User: The target is a Photorhabdus luminescens subsp. laumondii TTO1 protein, possibly a single domain of it: MAILVNDNKININGHLIIFNQKIIKAIEIDNGSVLVLTDIPIGDDGLNNLFSYTNNGEFLWQIEPSDLQKEGQISYPYEGLNVVEGQYFVVDFYGRRIFFDPHTGLFLSRDVVK

The starting design is an 85-residue minibinder: EDPLSEYSFEEQLGRFREAIYAMDDENEIQRLAERFLKLVGKAFTLEEHGRVLGEAAKVVRSPRVYEKIYRAALKAAGLIPENAN

Predicted starting complex, target first:
Amino acid sequence: MAILVNDNKININGHLIIFNQKIIKAIEIDNGSVLVLTDIPIGDDGLNNLFSYTNNGEFLWQIEPSDLQKEGQISYPYEGLNVVEGQYFVVDFYGRRIFFDPHTGLFLSRDVVK
Amino acid sequence: EDPLSEYSFEEQLGRFREAIYAMDDENEIQRLAERFLKLVGKAFTLEEHGRVLGEAAKVVRSPRVYEKIYRAALKAAGLIPENAN
Repeated sequence: MAILVNDNKININGHLIIFNQKIIKAIEIDNGSVLVLTDIPIGDDGLNNLFSYTNNGEFLWQIEPSDLQKEGQISYPYEGLNVVEGQYFVVDFYGRRIFFDPHTGLFLSRDVVK
Repeated sequence: EDPLSEYSFEEQLGRFREAIYAMDDENEIQRLAERFLKLVGKAFTLEEHGRVLGEAAKVVRSPRVYEKIYRAALKAAGLIPENAN
């Protein structure tokens, strides 16, 4: 896998993708697609700063705004991205781990995970 | 509503600790720590800043990343200007 990150640019197997913000982290998942977390300044835009691309650089999905808007009404982007024991999650400003399906970008229930 | 203003220092520190323990990238940790100290840490005492720095020291290995977090604590405490550096 040849994934190269420089500031706001990511090269996925020779395919260049340019974002409007700096890239904080990129990780490859088991099917070869790539998750990209971007840096969004504090503000009310861009709360959904996680993107997925194929190993050929084709856009797949962007994470949806979550129930976070219902609880806090605070415009903070996701702060971290990690995988532990095959479970993918983002970390929000309040330290919550919010699990999602890395193939679809759909959030898993925080109360019940089946 | 500002959910962080509702919490005690111990609760806020606990949430900060849980967040950085969930991260494996020091750039993510630095970014969160700087934002946390800027937005929430201005209300903390010097002892409380020391405890935040103590949690960061457990997961940050880069001296340069730690120094940036340390400077953010100094800014939050009013010991150096916010535009220092």

Where do they meet?

Reply: The binder's first two helices and nearby loops lie across target strands and loops. There the target offers charged side chains (Lys25, Asp39, Glu79, Arg97) alongside aliphatic and aromatic ones (Ile24, Ile42, Tyr76, Val91, Phe93, Tyr94). All structures and binding effects here are inferred by computation, not observed.

User: Does Glu18Ser, in the binder's first helix, favour binding or disfavour it?

Reply: It favours it, by a large predicted margin. Glu18 forms a salt bridge with target Arg97. Serine gives that up, but settles against target Gly95 and hydrogen bonds to the backbone of Val113, while binder Ala22 gains contact with target Val91. A small polar side chain probably fits better this close to the target's backbone. This variant becomes the running best.

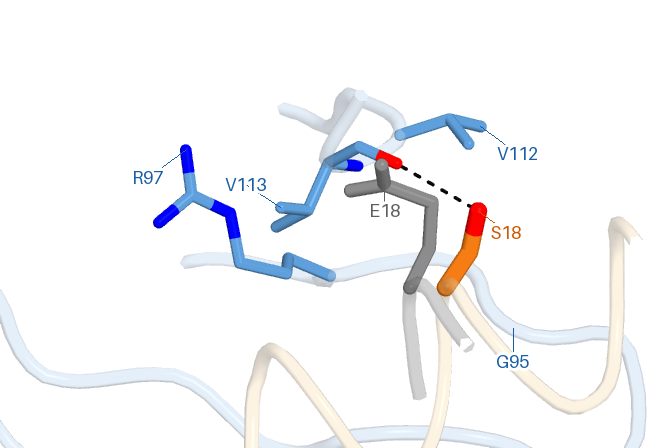
Glu18Ser, with the old side chain gray, the new one orange, and target Gly95, Arg97, Val112 and Val113 blue. Throughout, dashed lines are the polar contacts of just the one model drawn; only those that persist from model to model count as bonds in the text.

User: Pick the word for binding after adding Asp2Ser: stronger or weaker?

Reply: Neither; it is predicted to be about equal. In the binder's opening loop, either residue only grazes target Ile74. Binder Pro3 gains contact with target Tyr76, while binder Glu28 loses its packing against target Lys25. Asp2 stays.

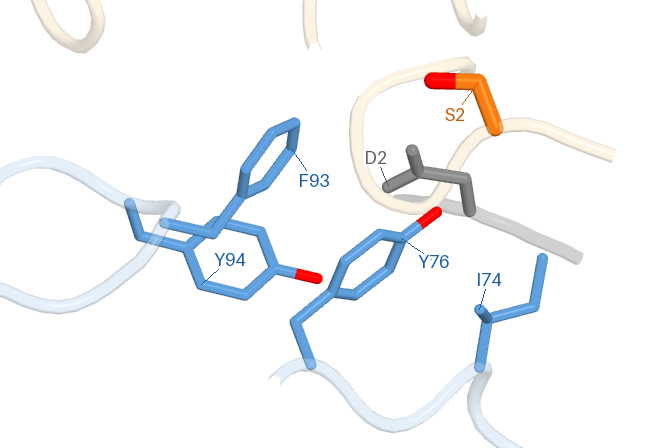
Asp2Ser, with target Ile74, Tyr76, Phe93 and Tyr94.

User: Say we put in Leu4His, Ser18Pro and Glu28Asp together. Gain, loss, or no real change?

Reply: A large predicted loss, with no reliable placement of the binder. In the running best, Leu4 rests on target Phe93 and Tyr94, and Glu28 reaches target Lys25 and the Leu81 backbone. Histidine is more polar, aspartate is shorter, and proline removes Ser18's hydroxyl and may distort the helix. Any could contribute, and none is kept.

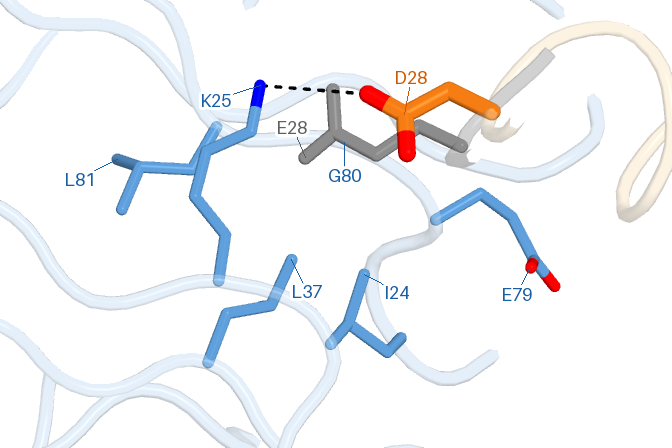
Glu28Asp, with target Ile24, Lys25, Gly80 and Leu81 among the residues drawn.

User: Does Met23Asn help binding or hinder it?

Reply: It is predicted to hinder it severely. Met23, in the loop between the first two helices, lies against target Glu79 and Val91. The variant has no dependable bound structure, but a short polar amide plausibly cannot cover that surface as flexible, hydrophobic methionine does. Met23 stays.

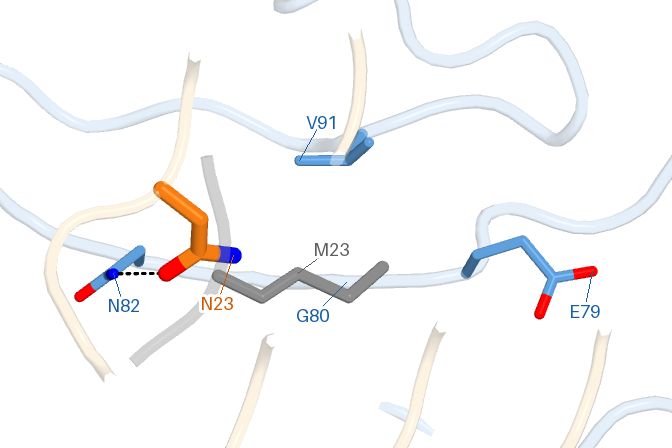
Met23Asn, with target Glu79, Gly80, Asn82 and Val91.

User: Is binding stronger or weaker with Arg35Asn?

Reply: Much weaker, by prediction. From the second helix, Arg35 forms a salt bridge with target Glu79, hydrogen bonds to the Ile40 backbone and leans on Ile42 and Phe93. The variant's position is uncertain, but asparagine presumably lacks the charge and reach for these jobs. Arg35 stays.

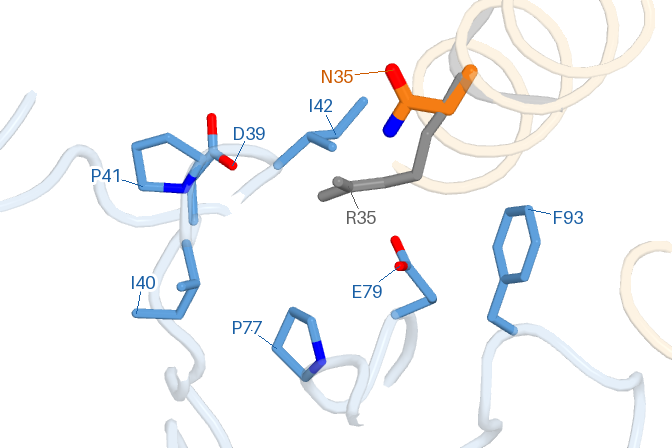
Arg35Asn laid onto the earlier design's pose, with target Ile40, Ile42, Glu79 and Phe93.

User: Suppose we combine Arg15His, Met23Ile and Leu32Asn. Gain, loss, or little change?

Reply: A large computed loss, so all are dropped. His15 still touches target Tyr94, and Ile23 still meets target Glu79 and Val91. Asn32 keeps leucine's contact with target Glu79 but loses Phe93. Elsewhere, binder Lys38 picks up target Ile42 and binder Glu28 leaves target Gly80. Uncovering the Phe93 ring may be costly, though this trial cannot assign the blame.

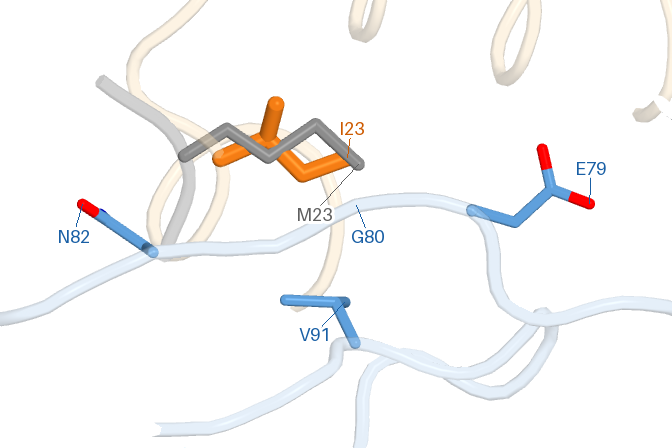
Met23Ile, with target Glu79, Gly80, Asn82 and Val91.

User: Does Tyr21Trp favour binding or disfavour it?

Reply: Neither, the prediction suggests. Both rings merely brush target Val113 from the first helix, so the larger one seems to have little to grip. Binder Arg35 loses contact with target Phe93, and the running best is unchanged.

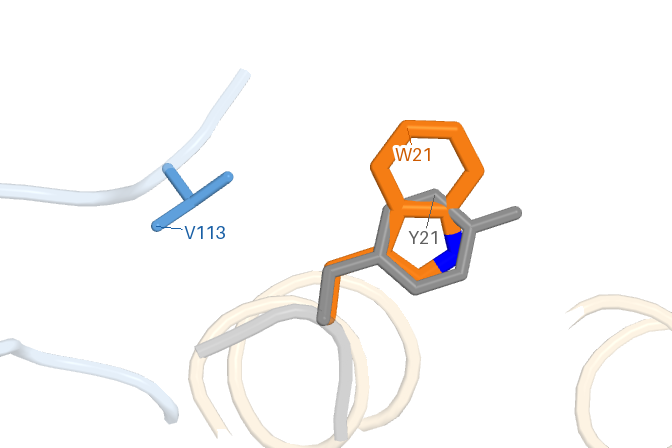
Tyr21Trp, with target Val113.

User: Which word suits the Asp2Lys variant's binding, stronger or weaker?

Reply: Stronger, as modelled. Where Asp2 hardly reaches target Ile74, Lys2 makes a backbone hydrogen bond to target Tyr94, as does binder Leu4. Binder Glu1 now lies against Tyr94 and pairs with target Arg96, although binder Arg35 loses packing against target Glu79 and Phe93. The gain seems to come from the opening loop resettling. Removing the negative charge is unlikely to be the whole reason, since serine does that too. Lys2 joins the running best.

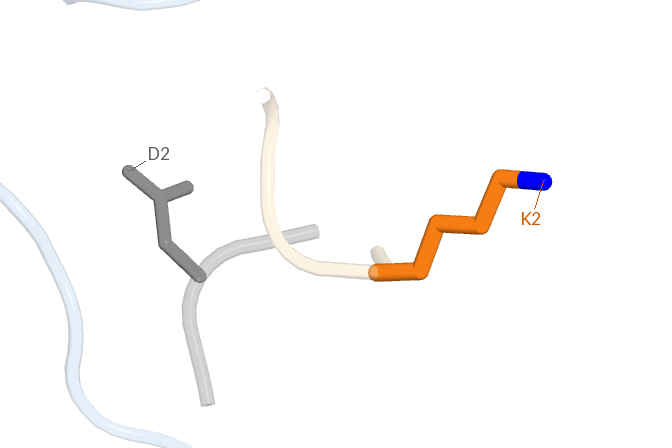
Asp2Lys, with the old binder laid onto the new pose and no target residue close enough to draw.

User: Say we make Glu28Asp on its own. Gain, loss, or no real change?

Reply: A predicted loss. Aspartate keeps the salt bridge to target Lys25, but loses glutamate's packing against target Ile24, Lys25 and Gly80 and its hydrogen bond to the Leu81 backbone. Binder Ala22 and Asp24 also let go of target Asn82, and binder Asp25 replaces Asp24 in pairing with Lys25. With the charge unchanged, reach appears to matter here, at the start of the second helix. Glu28 stays.

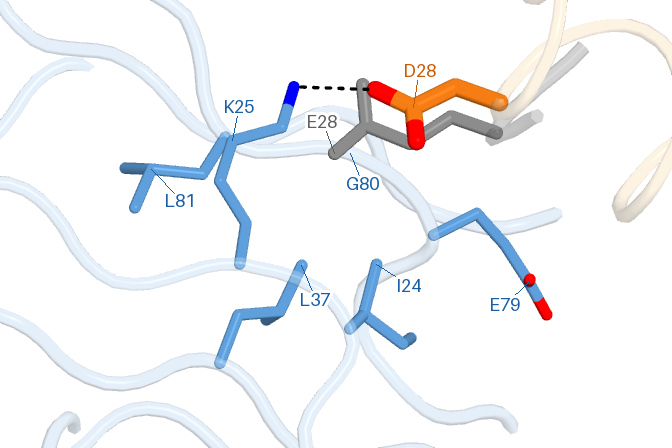
Glu28Asp, with target Ile24, Lys25, Leu37, Glu79, Gly80 and Leu81.

User: Is Arg35Leu favourable or unfavourable for binding?

Reply: Very unfavourable in the prediction, which finds no trustworthy arrangement. In the running best, Arg35 pairs with target Asp39 and Glu79 and bonds to the Ile40 backbone. Leucine might suit neighbouring target Ile42, but can supply none of those polar interactions. It is not kept.

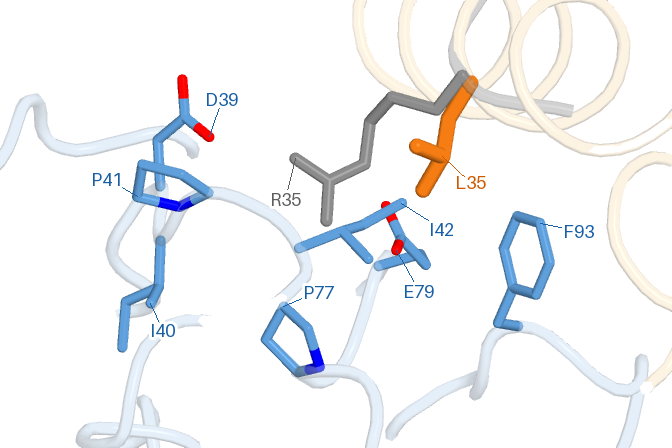
Arg35Leu laid onto the earlier design's pose, with target Asp39, Ile40, Ile42 and Glu79.

User: And Arg35His: stronger or weaker?

Reply: Far weaker is the expectation, again without a settled placement. Histidine can hydrogen bond, but it is shorter than arginine and mostly neutral, so it probably cannot bridge the target's two carboxylates. Arg35 remains.

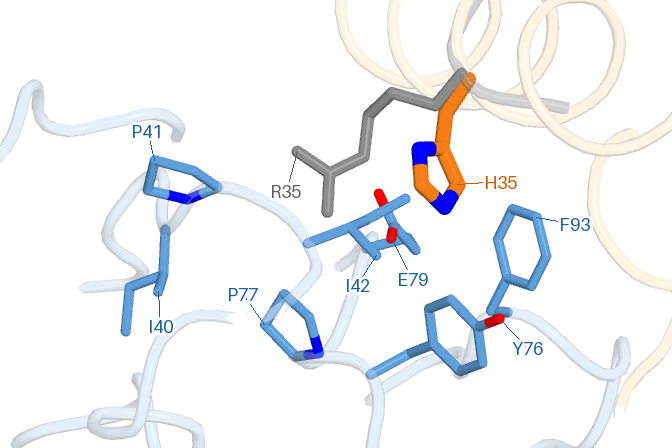
Arg35His laid onto the earlier design's pose, with target Ile40, Ile42, Glu79 and Phe93.

User: If we introduce Asp25Glu, does binding gain, lose or hold steady?

Reply: It is predicted to hold steady. Asp25, in the loop before the second helix, only skims target Lys25. Glutamate lies along it and forms a salt bridge, and binder Asn27 gains a hydrogen bond to the backbone of target Ile24. The contacts do not explain why this brings no benefit. Asp25 stays.

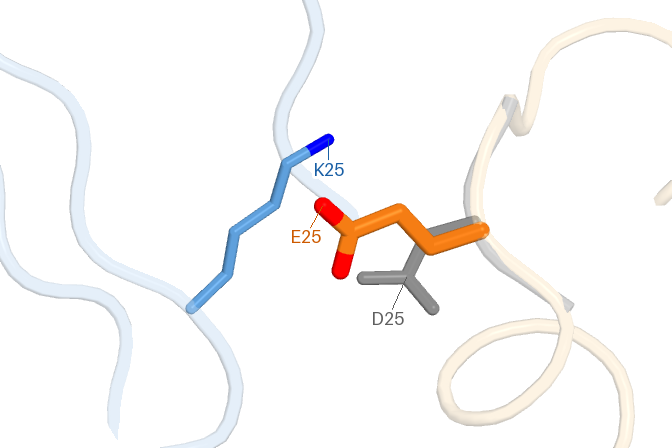
Asp25Glu, with target Lys25.

User: Does Arg31Glu favour binding or disfavour it?

Reply: It strongly disfavours predicted binding. Arg31, a helical turn from Arg35, rests against target Ile24 and forms salt bridges with Asp39 and Glu79. The variant cannot be placed with confidence, but a negative charge facing those acids would likely be repelled. Arg31 stays.

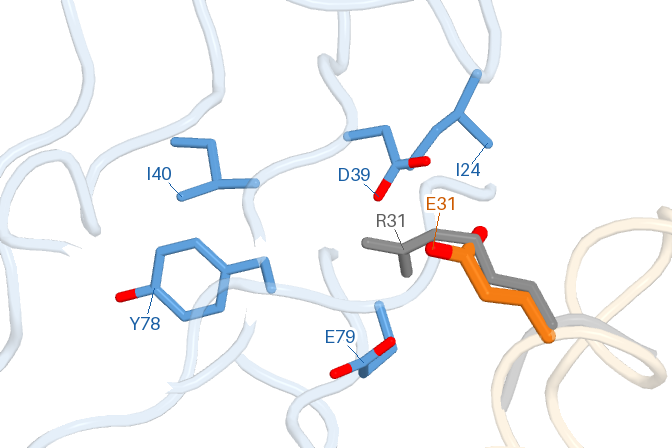
Arg31Glu laid onto the earlier design's pose, with target Ile24, Asp39 and Glu79.

User: Stronger or weaker with Arg31Val?

Reply: Much weaker, as computed. Valine scarcely reaches target Ile24 and Asp39, and the salt bridges vanish. Binder Ser18 also loses contact with target Gly95. Avoiding repulsion is apparently not enough, and the position seems to need a long, positive side chain. Valine is dropped.

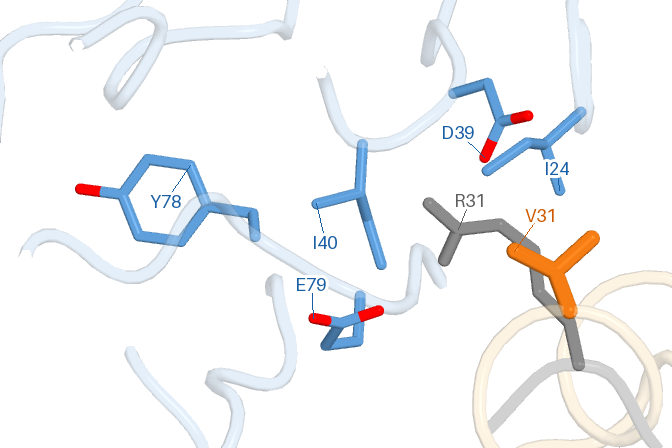
Arg31Val, with target Ile24, Asp39 and Glu79.

User: Say we engineer in Pro3Ile, Leu4Arg and Ser18Asp. Gain, loss, or no real change?

Reply: A large predicted loss, and the binder shifts on the target. Position 3 stays marginal to target Tyr94, but Arg4 has no lasting contact where leucine covers target Phe93 and Tyr94. Asp18 loses the bond to target Val113 and only grazes Gly95. Binder Glu1 and Lys2 lose their hold on Tyr94 too. Charges at positions 4 and 18 may be poorly accommodated, but their effects are not separated. None is carried forward.

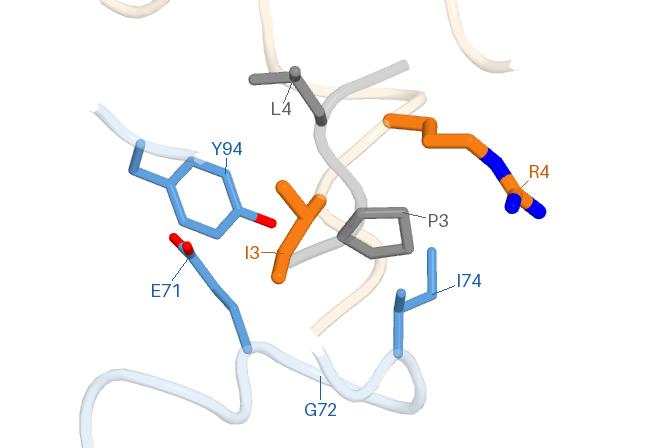
Leu4Arg and Pro3Ile, with the old binder laid onto the new pose and target Glu71, Gly72, Ile74 and Tyr94.

User: Does Arg31Trp work for binding or against it?

Reply: Heavily against it, in a prediction that yields no convincing complex. Tryptophan is large but rigid and uncharged, so bulk seems no substitute for arginine's pairing with target Asp39 and Glu79. Arg31 remains.

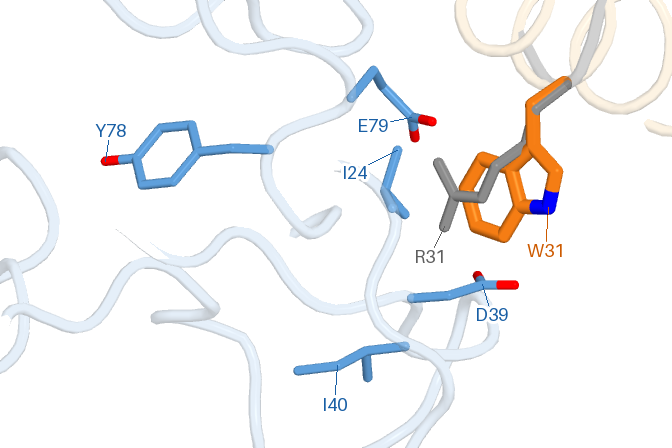
Arg31Trp laid onto the earlier design's pose, with target Ile24, Asp39 and Glu79.

User: Pick the word for Arg15Met, Leu32His and Arg51Glu together: stronger or weaker?

Reply: Stronger, by prediction. In the second helix, His32 keeps leucine's packing against target Glu79 and Phe93 and adds a hydrogen bond to Glu79. In the first, Met15 stays against target Tyr94 but lacks arginine's bond to its backbone. Position 51, in the third helix, has no consistent target contact either way. Binder Leu4 moves its backbone hydrogen bond from target Tyr94 to Tyr76, which it now also rests on. Histidine's polar ring may suit a spot between an acid and an aromatic, but no mutation can be credited alone. All three enter the running best.

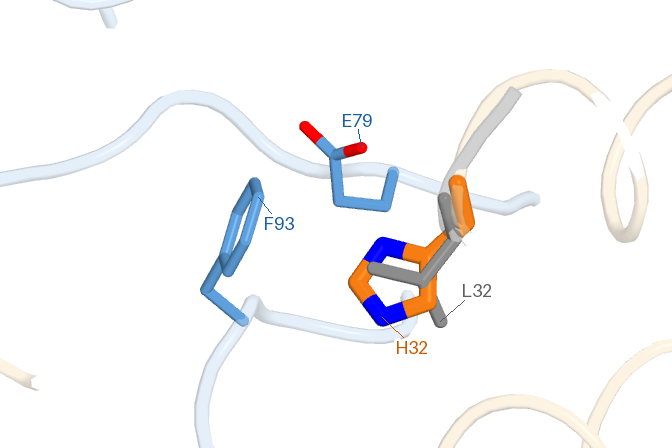
Leu32His, with target Glu79 and Phe93.

User: Suppose we add Glu1Ser. Gain, loss, or no real change?

Reply: No real change is predicted. At the binder's tip, serine keeps the backbone hydrogen bond to target Gln73 and the contact with Tyr94. A hydrogen bond replaces the salt bridge to target Arg96, suggesting the charge is dispensable. Glu1 stays.

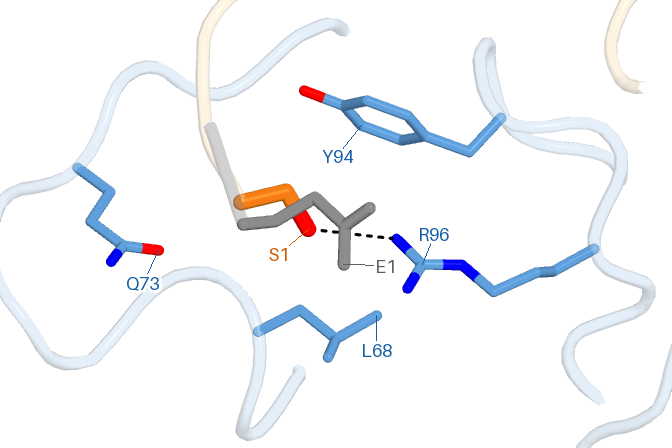
Glu1Ser, with target Leu68, Gln73, Tyr94 and Arg96.

User: Which design is best overall?

Reply: The one carrying Asp2Lys, Arg15Met, Glu18Ser, Leu32His and Arg51Glu, which has a confidently modelled interface and is predicted to bind far better than the start: EKPLSEYSFEEQLGMFRSAIYAMDDENEIQRHAERFLKLVGKAFTLEEHGEVLGEAAKVVRSPRVYEKIYRAALKAAGLIPENAN

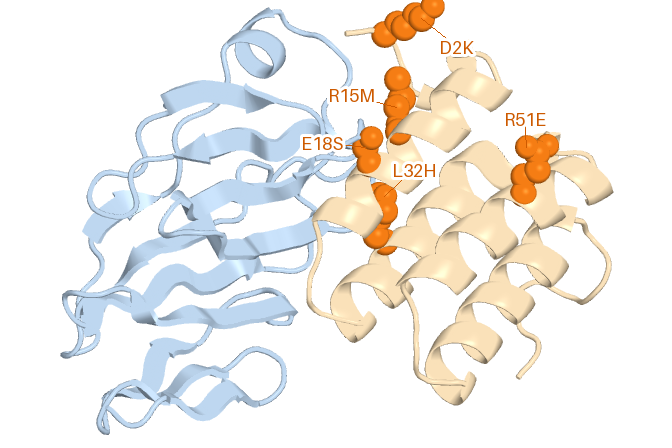
The whole final complex, with the target pale blue, the binder pale orange and side chains that differ from the start as orange spheres.

User: What does this target want from a binder?

Reply: The predictions favour arginines at binder positions 31 and 35, facing target Asp39 and Glu79, and a glutamate at 28, long enough to reach both target Lys25 and the Leu81 backbone. At 18 they favour small, polar serine, and at 23 methionine against target Val91. Binder Leu4, Phe36 and Leu39 give target Phe93 a hydrophobic cover, while Lys2 appears to help seat the opening loop on target Tyr94. Met15 and His32 are supported only as part of a combination.

They argue against replacing either arginine, shortening Glu28 or putting a short polar residue at 23. Less directly, they warn against polar or charged residues at 4, and proline or aspartate at 18. A larger ring at 21 or an extra salt bridge from 25 is expected to add little.